# Designing a nanobody against FeoA

The target is the iron transporter FeoA: MARTVDDLQPGESGIVKKHRVHGSLGKHLREMGLINGTAIKLERRAPLGYPVEIRIQGFSLALRKEEAQAIELQ

Starting nanobody, numbered sequentially along its chain: EVQLVESGGGLVQPGGSLTLSCAASGSTYPIEFMAWYRQAPGKKRELVAGITRSGLTLYMDSVKGRFTISRDNAKNSVYLQMNSLRAEDTAVYYCAAEIIGGSLRQYWGQGTLVTVSS

Computed backbone of the complex, before any changes:
Amino acid sequence: MARTVDDLQPGESGIVKKHRVHGSLGKHLREMGLINGTAIKLERRAPLGYPVEIRIQGFSLALRKEEAQAIELQ
Amino acid sequence: EVQLVESGGGLVQPGGSLTLSCAASGSTYPIEFMAWYRQAPGKKRELVAGITRSGLTLYMDSVKGRFTISRDNAKNSVYLQMNSLRAEDTAVYYCAAEIIGGSLRQYWGQGTLVTVSS
């Protein structure tokens, strides 16, 4: 099974392979460099597990489970 | 058609606070993404913070923890609470909205000036 951002622990980083986030959020993720080879870090999880806060290329953003699962790691 | 009207800019001292507001009108589709950009003299316009229709947020690192974006979907409005302002936050702030009807379209407000100065 492909590893995704949802598989990261707080403080853990991964290298992006590809993503399937759609719409405006997907557009902005690609513009911020969420593409093959970019490092992405999971900073923390909310108490119930979601949203998760990630950091990439000078931005922080909150993701729900669906978006975290849509970002495949190397 | 789609119009965005910003307000709330002004002159403020370092360490101060401002709230920017932006109201969108004229859209027949839900607004999928609302955001604040800023442009300082001699610099490129940069994304400061954004928020999706479902409330997911993004922030540039330099404002994270100082700025808070929020939106009111019923009013098609977006807000930027700016705290702990610094001289480097001085810029014209632009509201943007992204709407998916047939294709993704981006609409801009006129801009509101924020000056952080002693």

All structures and binding effects described here are predicted by computation rather than measured.

## CDR1, CDR3 and the target helix

How does F33Y alter the way the binder recognises FeoA?

Prediction: Recognition worsens. In CDR1, F33 rests against target helix residues S24 and H28. Tyrosine adds only a hydroxyl, yet this candidate cannot be placed reliably, so no new contacts explain the loss. The starting design remains the reference, the best design so far.

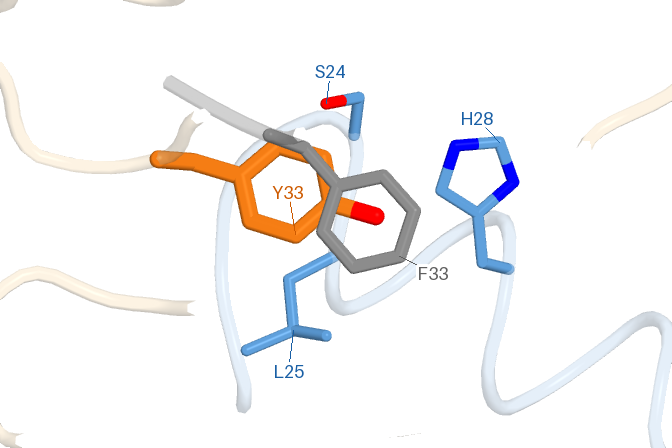
F33Y beside target S24, L25 and H28, with the old side chain gray, the new one orange and target residues blue. Only one of the repeated predictions is pictured each time, with dashes for its possible hydrogen bonds; the text counts only contacts that most of the models share.

Does the candidate with F33R and L104I bind more tightly than the reference?

Prediction: No, far less tightly. The ring against target H28 gives way to arginine, and CDR3's L104, which touches target K27, becomes beta-branched. No dependable complex emerges. A positive charge near K27 may be unfavorable, but either change could be responsible.

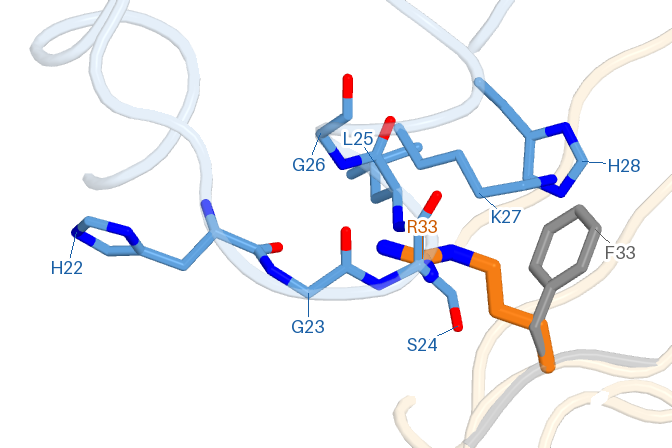
F33R overlaid on the reference pose, near target S24, K27 and H28.

Is the E32D candidate likely to gain or lose affinity?

Prediction: Likely to gain. Binder E32 only grazes target S24, whereas D32 hydrogen-bonds to both its backbone and its side chain. Binder L104 also reaches S24. The shorter acid probably holds its carboxylate at a better distance from the start of the helix. E32D joins the reference.

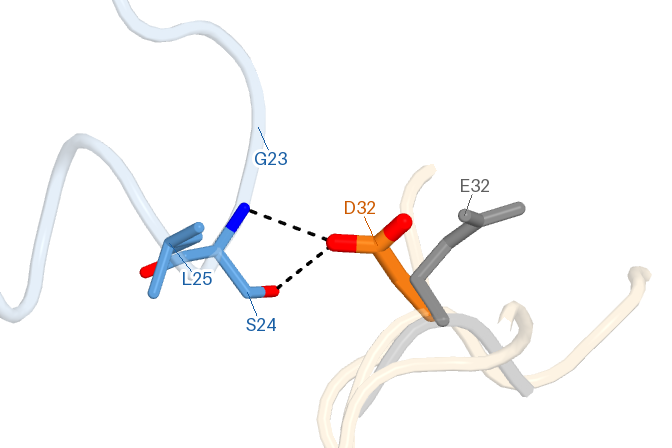
E32D beside target G23, S24 and L25.

What do F33T and E98F do to recognition?

Prediction: It worsens sharply. Binder E98 hydrogen-bonds to target S24 and H28 and forms a salt bridge with K27. Phenylalanine can do neither, while threonine removes the neighboring ring at binder position 33. The candidate's placement is uncertain, and the two effects cannot be separated.

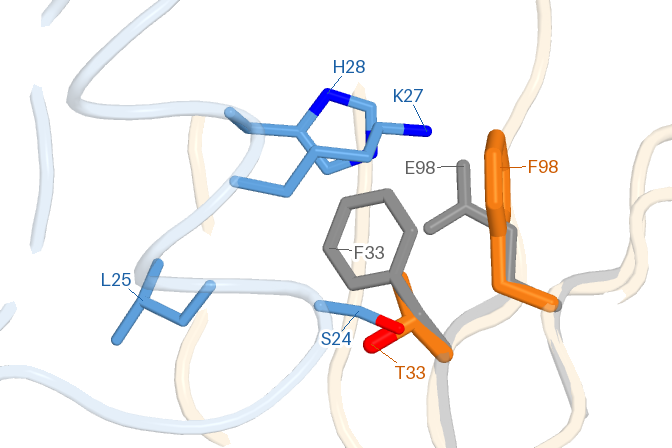
E98F and F33T overlaid on the reference pose, with target S24, L25, K27 and H28.

Does F33A alone tighten binding?

Prediction: No, binding is much weaker. Alanine leaves just a methyl group where the ring meets target S24 and H28, and no clear binding arrangement remains. This single change suggests that the binder needs bulk against the helix here.

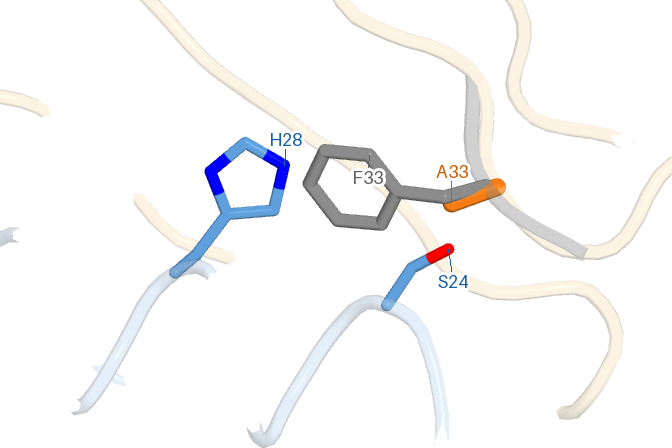
F33A overlaid on the reference pose, beside target S24 and H28.

## CDR2 and the neighboring loops

Is affinity likely to rise or fall with L56E and Y59D?

Prediction: Likely to fall steeply. Binder L56 lies against target R64, and binder Y59 pairs backbone to backbone with target S60. Although glutamate could in principle attract R64, the candidate has no trustworthy fit. Replacing two largely nonpolar side chains with acids may unsettle this strand pairing.

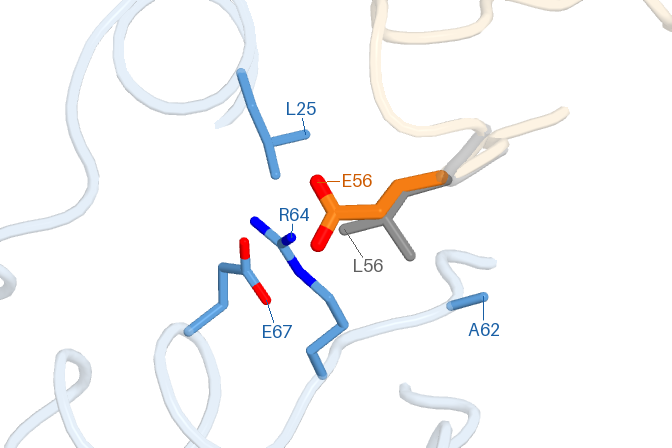
L56E overlaid on the reference pose, among target L25, A62, R64 and E67.

How do D32G and T52V affect recognition?

Prediction: It becomes much poorer. Glycine removes the carboxylate that bonds to target S24, and valine removes the hydroxyl of binder T52, which only skims target L25. Losing those hydrogen bonds is a plausible cost, but the new contacts are uncertain and neither change is tested alone.

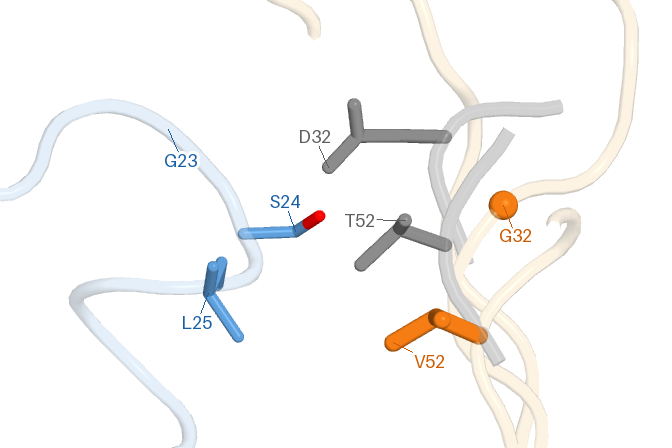
D32G and T52V near target G23, S24 and L25.

Does the candidate with S54Q and I100W hold FeoA more tightly?

Prediction: No, far less tightly. In the reference, binder S54 scarcely meets target R64, and binder I100 sits against target G23. Tryptophan might crowd that loop, but without a reliable complex the cause stays open.

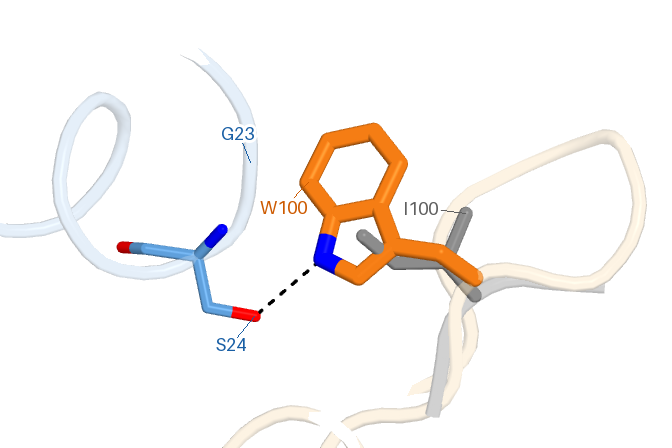
I100W beside target G23 and S24.

## Across the target's strands and helix

Are F33Y and T57W together likely to raise or lower affinity?

Prediction: Likely to raise it greatly. Binder Y33 keeps the ring contacts with target S24 and H28. W57 retains threonine's backbone hydrogen bond to target A62 and adds packing across E53, S60, L61 and A62. Elsewhere, binder L47 shifts from target F59 to M32, binder T52 and L56 gain contacts with target L25 and L63 respectively, and binder D32 loses its bond to the S24 backbone.

The broad indole plausibly covers strand surface that threonine cannot reach, though this pair does not isolate its effect. Both changes enter the reference.

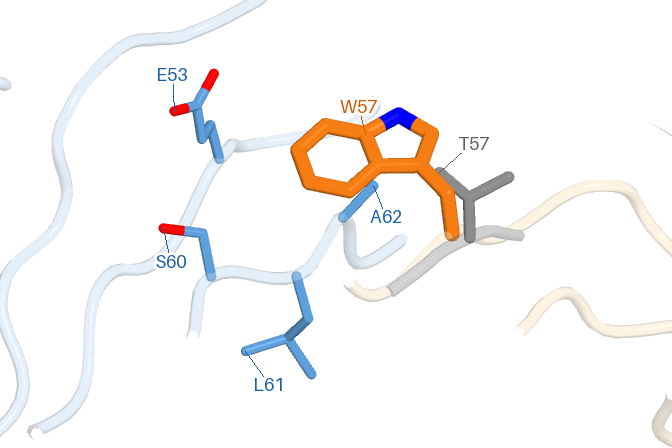
T57W beside target E53, S60, L61 and A62.

How do L56F and L104E alter recognition?

Prediction: It worsens greatly. Like leucine, binder F56 touches target A62 and L63, but it trades R64 for L25 and L61. Binder E104 only brushes target G23 and K27, giving up leucine's packing against K27 without forming a salt bridge. Either lost contact may matter, and a nearby opposite charge does not guarantee an ion pair.

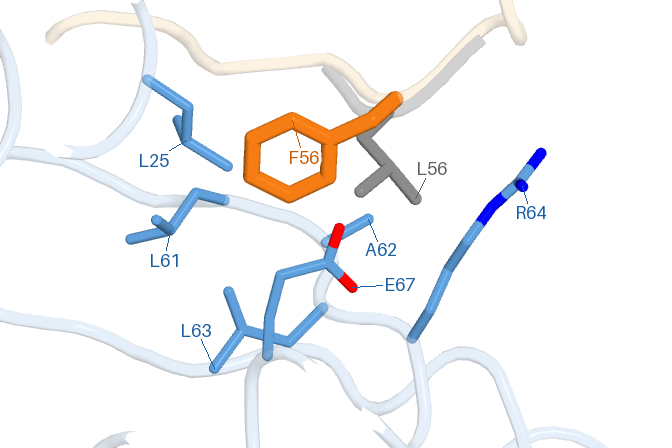
L56F among target L25, L61, A62, L63, R64 and E67.

Do W57T and E98D give tighter binding than the reference?

Prediction: No, much weaker binding. Binder T57 keeps the backbone bond to target A62 but loses all the indole's packing. Binder D98 still hydrogen-bonds to target S24 and H28, without the salt bridge to K27. Either loss could contribute, and binder D32 regaining its bond to the S24 backbone evidently does not compensate.

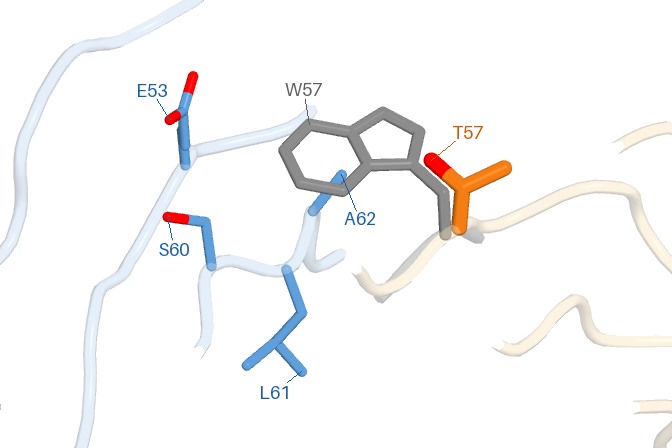
W57T beside target E53, S60, L61 and A62.

Is the candidate with Y33M and W57T likely to gain or lose affinity?

Prediction: Likely to lose a great deal. Binder M33 still meets target S24 and H28 and adds L25, while T57 again offers only its backbone bond. Binder L47 and M60 both lose touch with target M32. Two large losses now share W57T, which hints that the indole matters, although each includes another change.

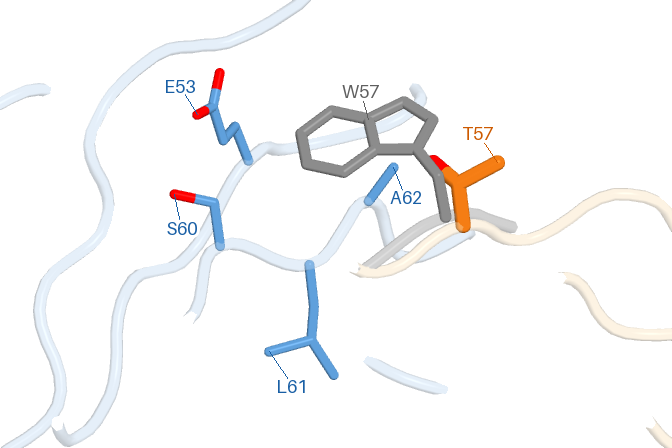
W57T with target E53, S60, L61 and A62.

What does W57H alone do to recognition?

Prediction: It deteriorates severely. Histidine is aromatic but smaller and more polar than the tryptophan spanning target E53 and S60 to A62, and the candidate cannot be positioned with confidence. This isolates binder position 57 and suggests that it needs a large, mostly nonpolar surface.

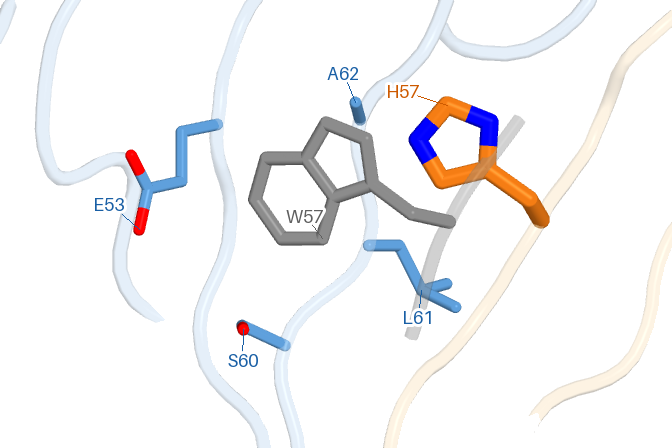
W57H near target E53, S60, L61 and A62.

## The polar helix face and the flanks of CDR2

Does the E98N candidate bind more tightly than the reference?

Prediction: No, less tightly. Binder N98 keeps a hydrogen bond to target H28 but merely touches S24, and the salt bridge to K27 disappears. Binder Y33 also loses contact with S24. A neutral amide seems to suit this polar patch less well than a carboxylate.

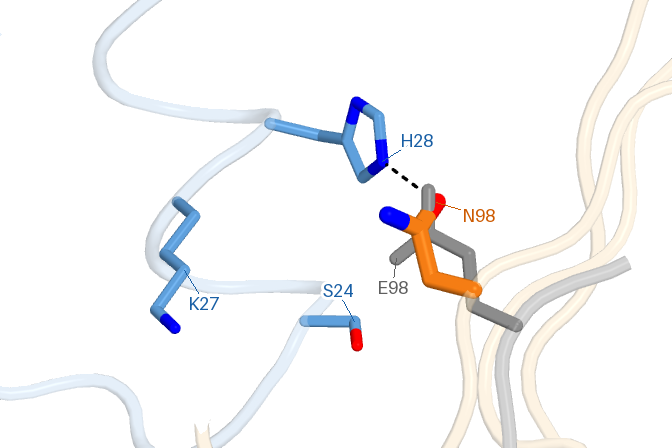
E98N beside target S24, K27 and H28.

Is affinity likely to rise or fall with S54Q and E98D?

Prediction: Likely to rise. Binder Q54 lies against target R64, replacing a backbone hydrogen bond. Binder D98 hydrogen-bonds to and nestles against target S24 and H28, and binder D32 recovers its bond to the S24 backbone. The salt bridge to target K27 is lost, so it appears dispensable here.

Both changes join the reference, with their shares of the gain unknown. Each also appears in an earlier losing pair, so a poor pair need not rule out its members.

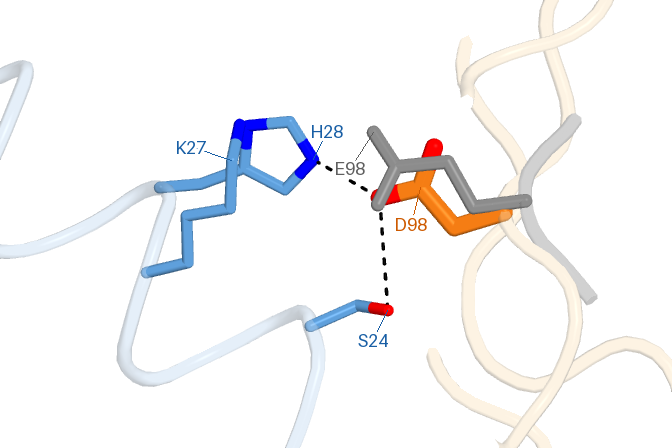
E98D beside target S24, K27 and H28.

How do Y33F and L58V alter recognition?

Prediction: It is essentially unchanged. Binder F33 covers target S24 and H28 as tyrosine does. The shorter V58 keeps target M32 and L61 but loses F59, which binder L47 and D61 now touch, perhaps in compensation. The tyrosine hydroxyl seems unnecessary in this setting, and the reference stays as it is.

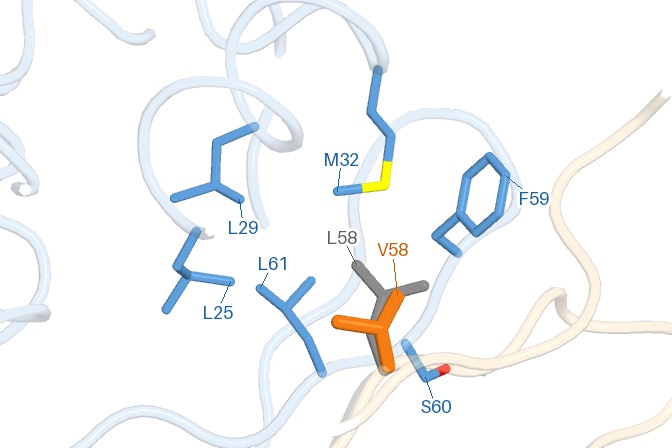
L58V among target L25, L29, M32, F59, S60 and L61.

Does the candidate with Q54Y and D98T bind more tightly?

Prediction: No, far less tightly. Binder Y54 makes only faint contact with target R64, where glutamine rests. Binder T98 touches target S24 but loses the hydrogen bonds to S24 and H28, and binder L56 loses contact with target A62 and L63. The result fits a preference for an acid at position 98, although Q54Y may also contribute.

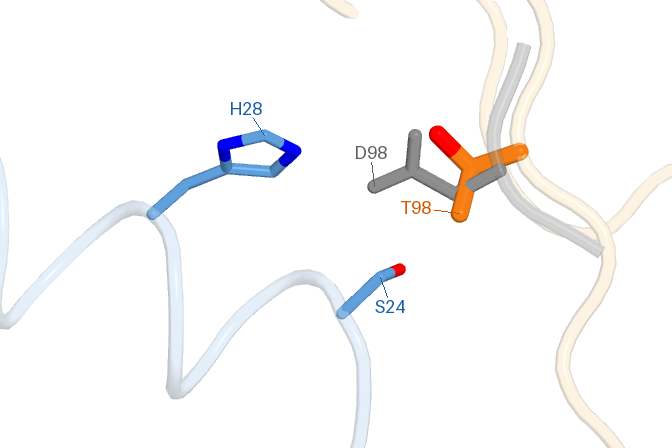
D98T beside target S24 and H28.

## The whole interface

The best design carries E32D, F33Y, S54Q, T57W and E98D, and is predicted to bind far better than the start, with a confidently modelled interface.

Its sequence is: EVQLVESGGGLVQPGGSLTLSCAASGSTYPIDYMAWYRQAPGKKRELVAGITRQGLWLYMDSVKGRFTISRDNAKNSVYLQMNSLRAEDTAVYYCAADIIGGSLRQYWGQGTLVTVSS

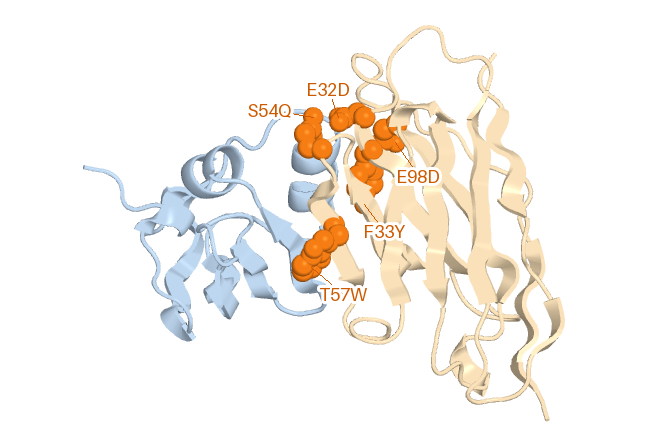
The whole final complex, with FeoA pale blue, the binder pale orange and side chains that differ from the start as orange spheres.

At the target helix, the predictions favor short acids at binder positions 32 and 98, both hydrogen-bonding to S24 and the latter also to H28. They also favor an aromatic ring at 33: phenylalanine does better in the starting design, while either ring seems acceptable alongside W57.

Along the target strands, they favor tryptophan at binder position 57, with the backbones of 57 and 59 paired to target A62 and S60. The best design has aliphatic side chains at 56, 58 and 104, and glutamine at 54 against target R64. Its framework residues D61 and K64 form salt bridges with target R55 and E53 respectively, though no candidate tests them.

The predictions disfavor alanine at binder position 33, a smaller side chain at 57 and a neutral one at 98. With less certainty, because the changes come in pairs, they also discourage acids at 56, 59 and 104, arginine at 33 and tryptophan at 100.